The target is a bacterial reactive intermediate/imine deaminase.

Target sequence: MPDSATPNATERGDTMHLRNSPDLIQPLGHYSHVAIHGGLVYVSGQLPVDRHGTALSDQAFDVQARQVLHNLDRCLITADTDRSRLVSVTVYVTDVGQWPTFDAIYADWIGQHRPARAVTGASRLHYGAAVEVQAVAALS

Starting nanobody, numbered sequentially rather than by an antibody scheme: QLQLVESGGGLVQAGGSMRLSCAASGSIKNHYMGWHRQAPGKQRELVAAILFDDTYYDDSVKGRFTISRDNTKNTVYLQMNSLKVEDTAVYYCARGGRLSGDDVYWGQGTQVTVSS

This is the structural model for those sequences.
């Protein structure tokens, strides 16, 4: 959707765009995969649900982690951006003992880029997931 | 091969209620399940979906239809209340989301006809 008829930096920055990835299941709730505002892309928490709608919560942690990062990529692509533009990444895990495993997968995935990052334990995640990731990226 | 078998369709008067069932030959617990419908001359549309306890409803049925599941019976239900003539369609149960034209398992459909 195009911006309003009076585009200036403030008005363009105030326009919000909500998008969903065609490569992921439709959101099942009151949210969008991404919200774009003020030159930033806010990505909803990604859970380890594959493109067929199968929750991988009964799979090994590394399988879940790879799926979550894949889903994050699909969300970024939907907002016309990519992982090299990540600003902040927040990782939720139900077992902090799995952090070294996630970190190895993440390091390979993120490459040379070093966005802000937080890792925190959660007692439970939706769908019985072991890992969830939310992120903020800059527009390309 | 996963099989989905719909039942419960038929003829009902406007304002009435009907419950559709979809029995799956395999587990549905971790899977996105949906009810779609196709009216004559129209494209198939998603009516309701469920993954664990999260649900989606098309605006045309919100407040009137309820999707639910029983994982021990591998069955998905669609409770349809306050039925309208425009709800007339073949209703299909599906496992999987149609996100990029990939594999979705479909039932054969059940006809729902709402008479005025």
């Amino acid at each position: 959707m195009p911006d309003s008829a009076t585009p200036n930096a403030t008005e363009r920055g105030d326009t919000m765009h909500l998008r969903n990835s065609p490569d992921l299941i439709q959101p099942l709730g009151h949210y969008s995969h991404v919200a774009i505002h003020g030159g930033l892309v806010y990505v909803s928490g990604q859970l380890p649900v594959d493109r067929h709608g199968t929750a991988l919560s009964d799979q090994a942690f590394d399988v879940q982690a790879r799926q979550v990062l894949h889903n994050l990529d699909r969300c970024l692509i939907t907002a016309d951006t990519d992982r090299s533009r990540l600003v902040s990444v927040t990782v939720y895990v139900t077992d902090v003992g799995q952090w070294p495993t996630f970190d190895a997968i993440y390091a390979d995935w993120i490459g040379q880029h070093r966005p802000a990052r937080a890792v925190t334990g959660a007692s439970r995640l939706h769908y019985g997931a072991a890992v969830e990731v939310q992120a903020v990226a800059a527009l390309s | 091969q996963l099989q989905l078998v719909e039942s419960g369709g038929g003829l009902v008067q406007a304002g009435g209620s009907m419950r559709l069932s979809c029995a799956a030959s395999g587990s549905i617990k971790n899977h996105y399940m949906g009810w779609h419908r196709q009216a004559p001359g129209k494209q198939r549309e998603l009516v309701a979906a469920i993954l664990f306890d999260d649900t989606y409803y098309d605006d045309s049925v919100k407040g009137r239809f309820t999707i639910s599941r029983d994982n021990t019976k591998n069955t998905v239900y669609l409770q349809m209340n306050s039925l309208k003539v425009e709800d007339t369609a073949v209703y299909y149960c599906a496992r999987g989301g149609r996100l990029s034209g990939d594999d979705v398992y479909w039932g054969q459909g059940t006809q729902v006809t709402v008479s005025s």

Every structure and binding effect described here is a computational prediction, not a measurement.

What does Leu51→Gln + Tyr56→Asp + Gly97→Glu do to the binder? It ranks far worse, so the starting design remains the parent, the best design so far. In that parent, Leu51 in CDR2 rests against target Leu28 and Tyr127, Tyr56 grazes target Gln26 and Leu28, and Gly97 in CDR3 shares a backbone hydrogen bond with target His52. The variant cannot be placed reliably. Polar groups may suit the hydrophobic patch poorly, but no single substitution can be blamed.

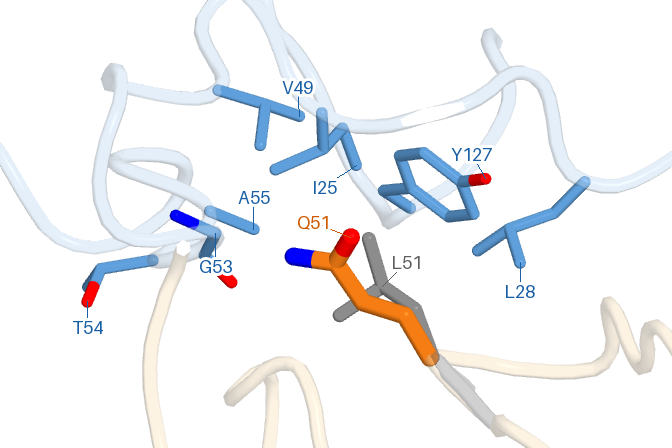
Leu51→Gln laid onto the parent's pose near target Leu28, Val49 and Tyr127, with the old side chain gray, the new one orange and target residues blue. Dashes in these pictures mark polar contacts in a single prediction; the discussion ignores those that don't recur across predictions.

How does Asp54→Ser + Ser100→Asn fare? The modelled interaction gets stronger, and this variant becomes the parent. Ser54 stays against target Leu28 and Tyr127, though its hydrogen bond moves from Tyr127 to target His126. Ser100 had no lasting partner, whereas Asn100 bonds to the backbone of target Pro22. Nearby, binder Arg98 engages target Asp23, and Gly97 switches its backbone bond from target His52 to Gln26. Either removing a charge beside a leucine or anchoring CDR3 could explain the gain.

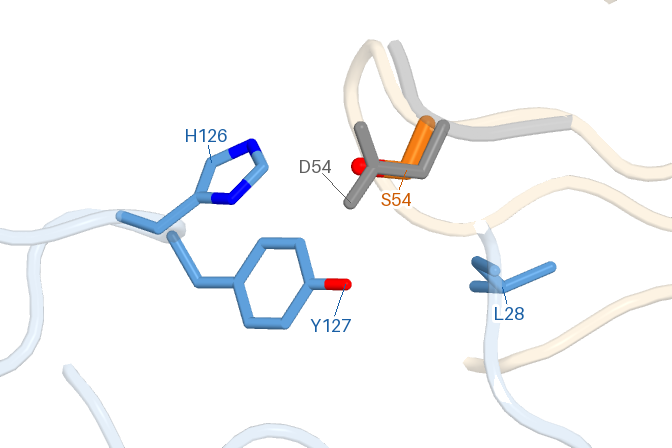
Asp54→Ser beside target Leu28, His126 and Tyr127.

What follows from Phe52→Leu + Tyr56→Leu + Asp103→Glu? The modelled interface deteriorates sharply, and the parent stays. Leu56 settles against target Gln26 and Leu28, but Leu52 loses the phenylalanine's contact with target Ala55. Asp103 formed a salt bridge with target Arg51, while the longer Glu103 finds no steady partner despite its identical charge. CDR3 also loses hydrogen bonds to the target backbone from Pro22 to Leu24, suggesting a loosened loop.

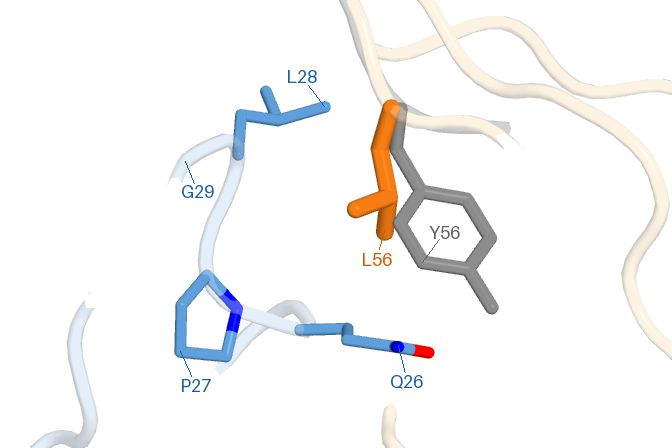
Tyr56→Leu beside target Gln26, Pro27 and Leu28.

Where does Gly97→Pro + Asp103→Ser + Tyr105→Phe rank? Far worse than the parent, which is kept. No reliable complex emerges, so only the old contacts offer clues. Proline restricts the backbone and lacks an amide hydrogen, which could disrupt Gly97's bond to target Gln26. Serine cannot reproduce Asp103's salt bridge with target Arg51, while Tyr105 only brushed target His52.

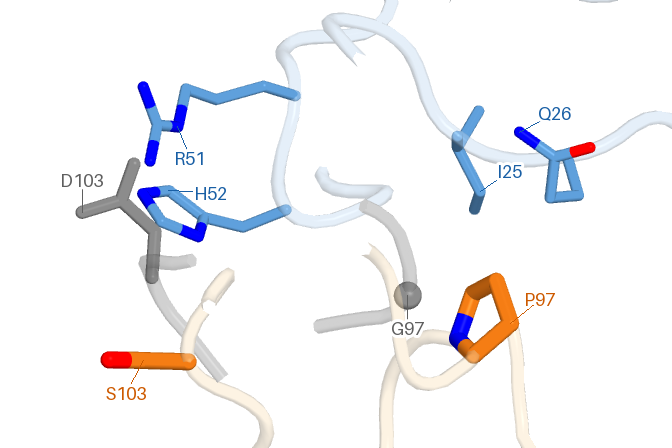
Gly97→Pro and Asp103→Ser with target Ile25, Gln26, Arg51 and His52.

What happens with Phe52→Val + Gly97→Trp + Asp103→Tyr? The modelled interaction gets weaker, and the variant is dropped. Trp97 lies against target Ile25 and Gln26 and bonds to the target backbone at Leu24 and His52, while binder Lys29 pairs with target Asp58. However, Val52 no longer reaches target Ala55, Tyr103 replaces the salt bridge to target Arg51 with a hydrogen bond, and binder Arg98 releases target Asp23. The new contacts apparently do not repay these losses.

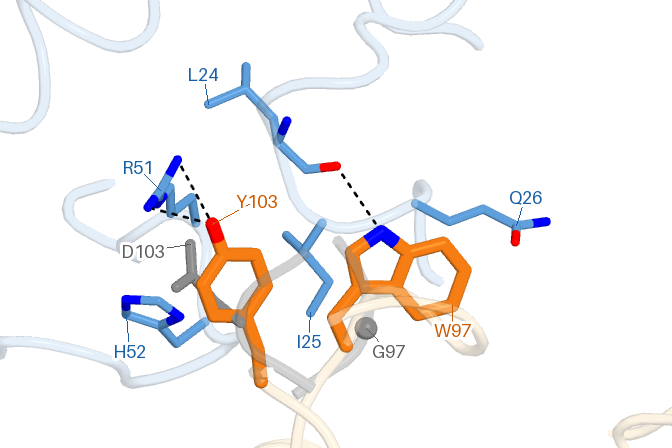
Gly97→Trp and Asp103→Tyr among target Leu24, Ile25, Gln26, Arg51 and His52.

How does His31→Tyr + Arg98→Thr compare? It ranks worse, leaving the parent in place. Tyr31 in CDR1 still touches target Thr54, without histidine's hydrogen bond. Thr98 removes a positive charge from beside target Arg51 and bonds to the backbone of target Pro22, but gives up the salt bridge to target Asp23. Binder Gly97 also loses its backbone bond to target Gln26. This trial cannot show which loss matters.

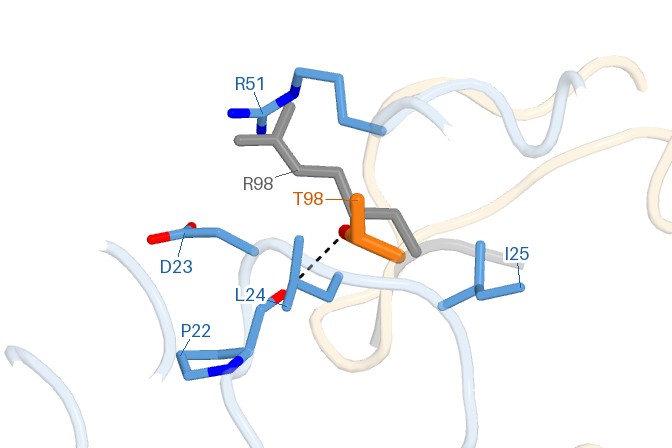
Arg98→Thr near target Pro22, Asp23, Leu24 and Arg51.

What comes of His31→Tyr + Asp53→Gly + Leu99→Pro? The design ranks far worse and is set aside, with no dependable placement on the target. In the parent, His31 bonds to target Thr54 and Asp53 has no regular partner. Leu99 nestles among target Pro22, Ile25 and Gln26, its backbone bonded to that of target Leu24. Proline could break this pairing, and glycine could loosen CDR2, though neither effect is isolated.

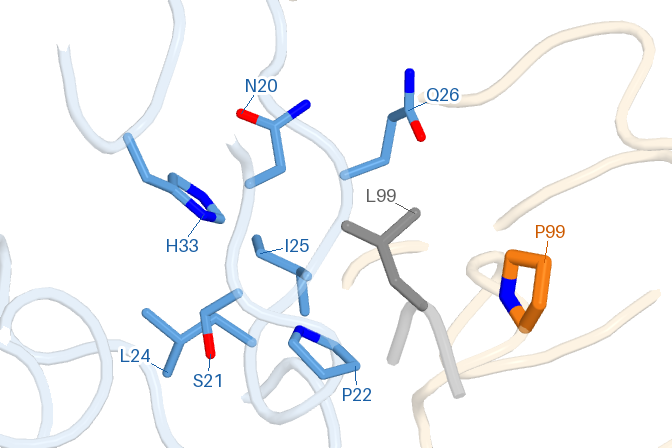
Leu99→Pro laid onto the parent's pose near target Pro22, Leu24, Ile25 and Gln26.

What is the effect of Tyr56→Arg + Gly97→Ala + Gly101→Asp? The modelled interface improves, making this the new parent. Arg56 lies against target Gln26 and Leu28, which tyrosine only skimmed. Ala97 meets target Ile25 and regains the backbone bond to target His52, and Asp101 also bonds to that histidine, where glycine had no stable contact. Binder Ser54 gains a bond to target Tyr127, while Arg98 trades its bonds with target Asp23 for the backbone of Pro22. Closer packing plausibly helps, with alanine's methyl suiting the hydrophobic isoleucine, but the credit cannot be divided.

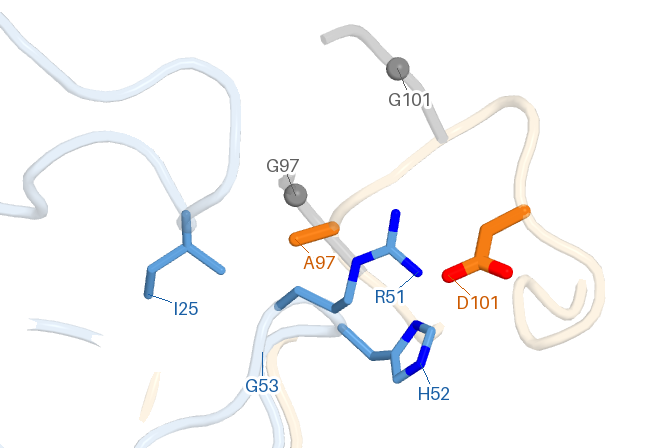
Gly97→Ala and Gly101→Asp with target Ile25, Arg51, His52 and Gly53.

How does the binder respond to His31→Tyr + Ser54→Gly? It ranks far worse, and the parent is retained. The variant has no trustworthy bound structure. His31 had bonded to target Thr54, while Ser54 touched target Leu28 and bonded to target Tyr127. Glycine removes that side chain and adds flexibility, so an unsettled CDR2 is one possible cause.

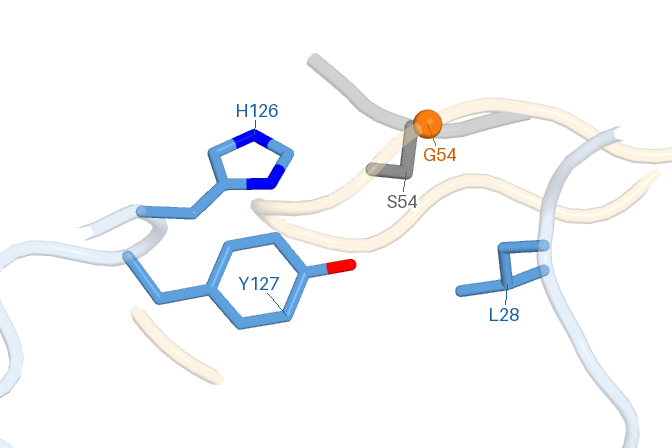
Ser54→Gly laid onto the parent's pose beside target Leu28, His126 and Tyr127.

What does Phe52→Leu + Ser54→His + Arg56→Val bring? A much weaker modelled interaction, so none of it is kept. Leu52 holds target Tyr127 but loses Ala55, and the shorter Val56 holds target Leu28 but loses Gln26. His54 bonds to the backbone of target Leu28 instead of to Tyr127. Hydrogen bonds from binder Asp53 to target His126 and from binder Asp101 to target His52 also vanish, suggesting a disturbance that spreads beyond CDR2.

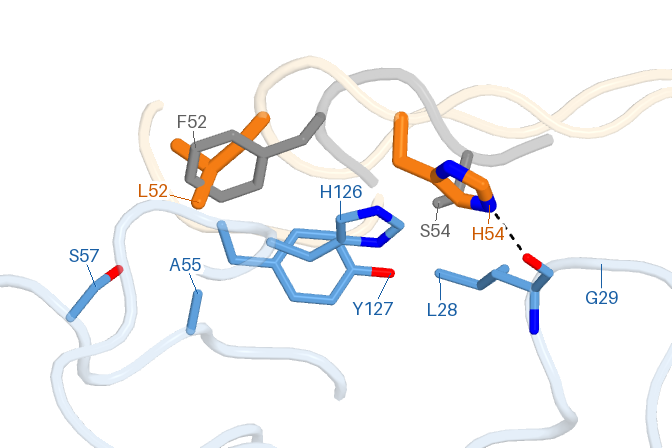
Ser54→His and Phe52→Leu near target Leu28, Ala55, His126 and Tyr127.

How does His31→Leu + Ala49→Gln + Arg56→His turn out? The modelled interface deteriorates greatly, and the parent stands. Leu31 touches target Thr54 without a hydrogen bond, although binder Arg95 supplies one. Gln49, like alanine, hardly reaches target Leu28, and His56 merely skims the target where arginine lay firmly. In CDR3, Ala97 loses its backbone bond to target His52 and Arg98 leaves target Arg51. These losses may outweigh the gains, which include binder Tyr32 reaching target Ile25.

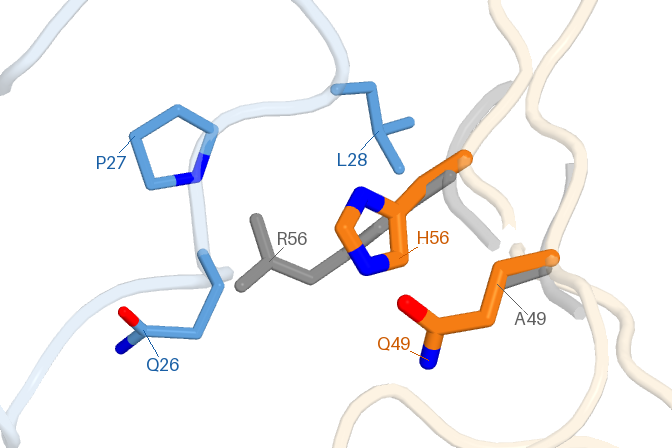
Arg56→His and Ala49→Gln beside target Gln26, Pro27 and Leu28.

What about Tyr32→Asn + Asp101→Met + Asp103→Gly? This variant ranks far worse and is discarded, its position on the target uncertain. The parent's Tyr32 leans on target Leu28 and pairs backbones with target Gly53, while both aspartates contact target His52. Asparagine offers much less hydrophobic surface than tyrosine, and the other substitutions remove the histidine's polar partners, so both CDR1 and CDR3 may suffer.

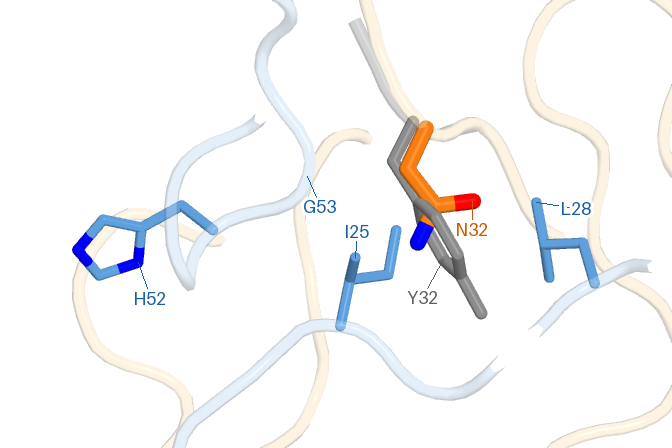
Tyr32→Asn among target Ile25, Leu28, His52 and Gly53.

Where does His31→Tyr + Asp101→Ser + Val104→Thr lead? To a stronger modelled interaction and a new parent. Tyr31 keeps contact with target Thr54 but loses the hydrogen bond, Ser101 only grazes target His52 where aspartate bonded, and position 104 has no consistent contact before or after. These local changes do not explain the gain. It may be indirect, since binder Arg98 now bonds to the backbone of target Arg51 and rests against His52. Tyr31, present in earlier rejected variants, is evidently tolerated in this company.

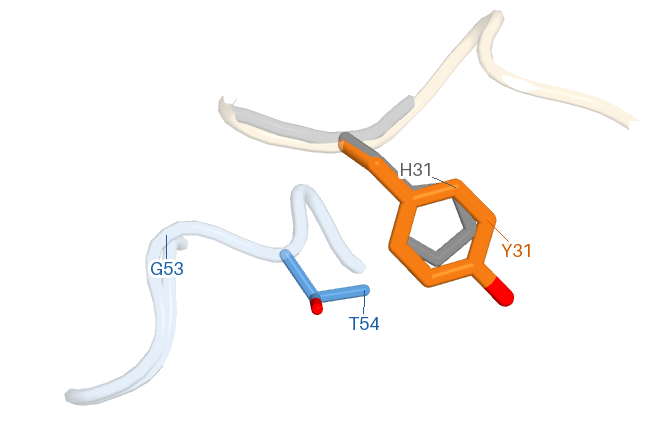
His31→Tyr beside target Gly53 and Thr54.

What results from Thr55→Ile + Gly96→Leu + Ala97→Gly? The ranking is far worse, so the parent carries on. No convincing complex is predicted. Thr55 lightly touched target Leu28 and Gly29, and Gly96 brushed target His52, so larger side chains might not fit. Ala97 sat against target Ile25 and His52, but earlier parents managed with glycine there, so losing its methyl is unlikely to be the whole cause.

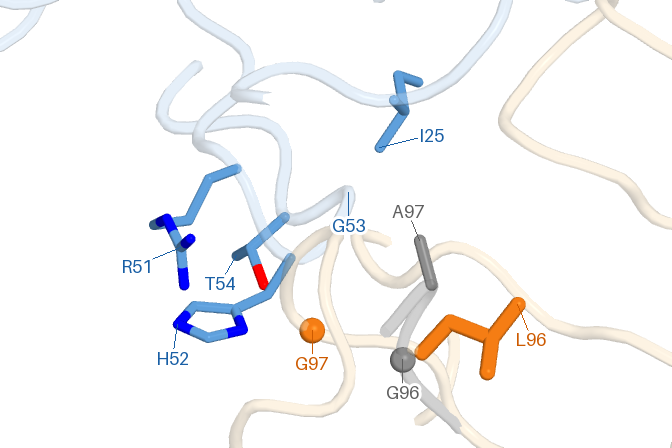
Ala97→Gly and Gly96→Leu laid onto the parent's pose near target Ile25, Arg51 and His52.

How does Leu51→Phe + Ser101→Ala perform? The modelled interaction gets much weaker, and neither substitution is adopted. Leu51 fitted among target Leu28, Val49 and Tyr127, but the binder now shifts and Phe51 meets target Ile77 instead. Binder Asp53 and Ser54 lose their bonds to target His126 and Tyr127, and Ala101 loses serine's faint contact with target His52. The ring may be too bulky for leucine's niche, although it is not tested alone.

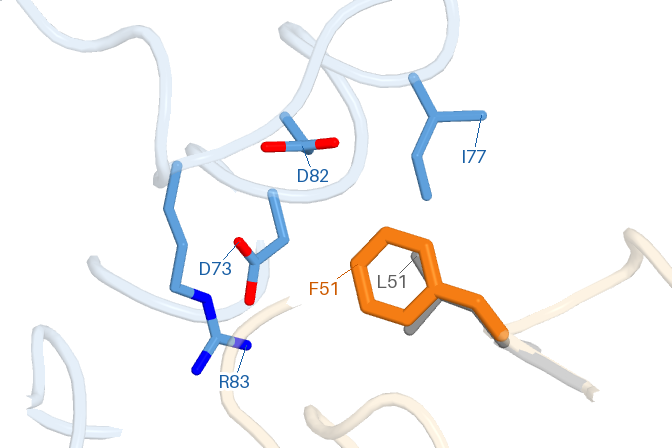
Leu51→Phe with the parent laid onto the new pose, near target Asp73, Ile77, Asp82 and Arg83.

The best design overall carries His31→Tyr + Asp54→Ser + Tyr56→Arg + Gly97→Ala + Ser100→Asn + Gly101→Ser + Val104→Thr. It ranks far better than the start, and its interface is predicted with confidence.

Final sequence: QLQLVESGGGLVQAGGSMRLSCAASGSIKNYYMGWHRQAPGKQRELVAAILFDSTRYDDSVKGRFTISRDNTKNTVYLQMNSLKVEDTAVYYCARGARLNSDDTYWGQGTQVTVSS

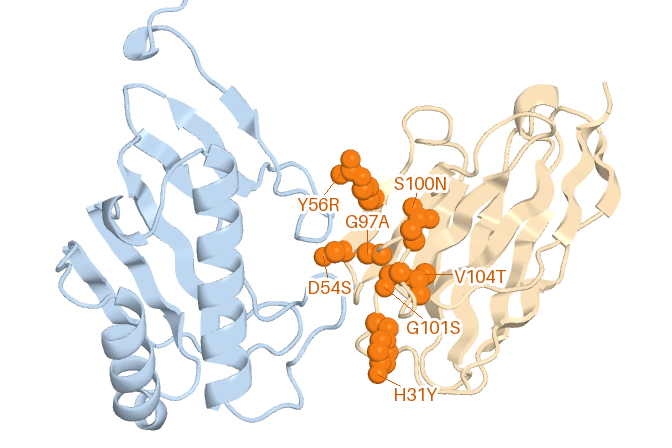
The whole final complex, with the target pale blue, the binder pale orange and side chains that differ from the start as orange spheres.

The predictions favor a binder that covers the hydrophobic patch around target Leu28 and Tyr127, using aromatic Tyr32 and Phe52 and a medium-sized, aliphatic Leu51. Around it they favor polar partners: Asp53 for target His126, a small, neutral Ser54 for target Tyr127, and a long Arg56 that lies on target Leu28 and bonds to the backbone of Pro27.

They also favor backbone pairing along the target loop, with binder Asn30, Tyr32 and Ala97 meeting target Ala55, Gly53 and His52 respectively. In CDR3, the preferred combination has a small hydrophobic residue at 97 against target Ile25, arginine at 98 reaching the target backbone at Pro22 and Arg51, and aspartate at 103 beside target His52.

The predictions disfavor binders with glutamine or phenylalanine at 51, smaller residues at 32 or 52, glycine at 53 or 54, proline at 97 or 99, or a replacement for Asp103. Because every trial combines substitutions, these preferences describe combinations more securely than individual residues.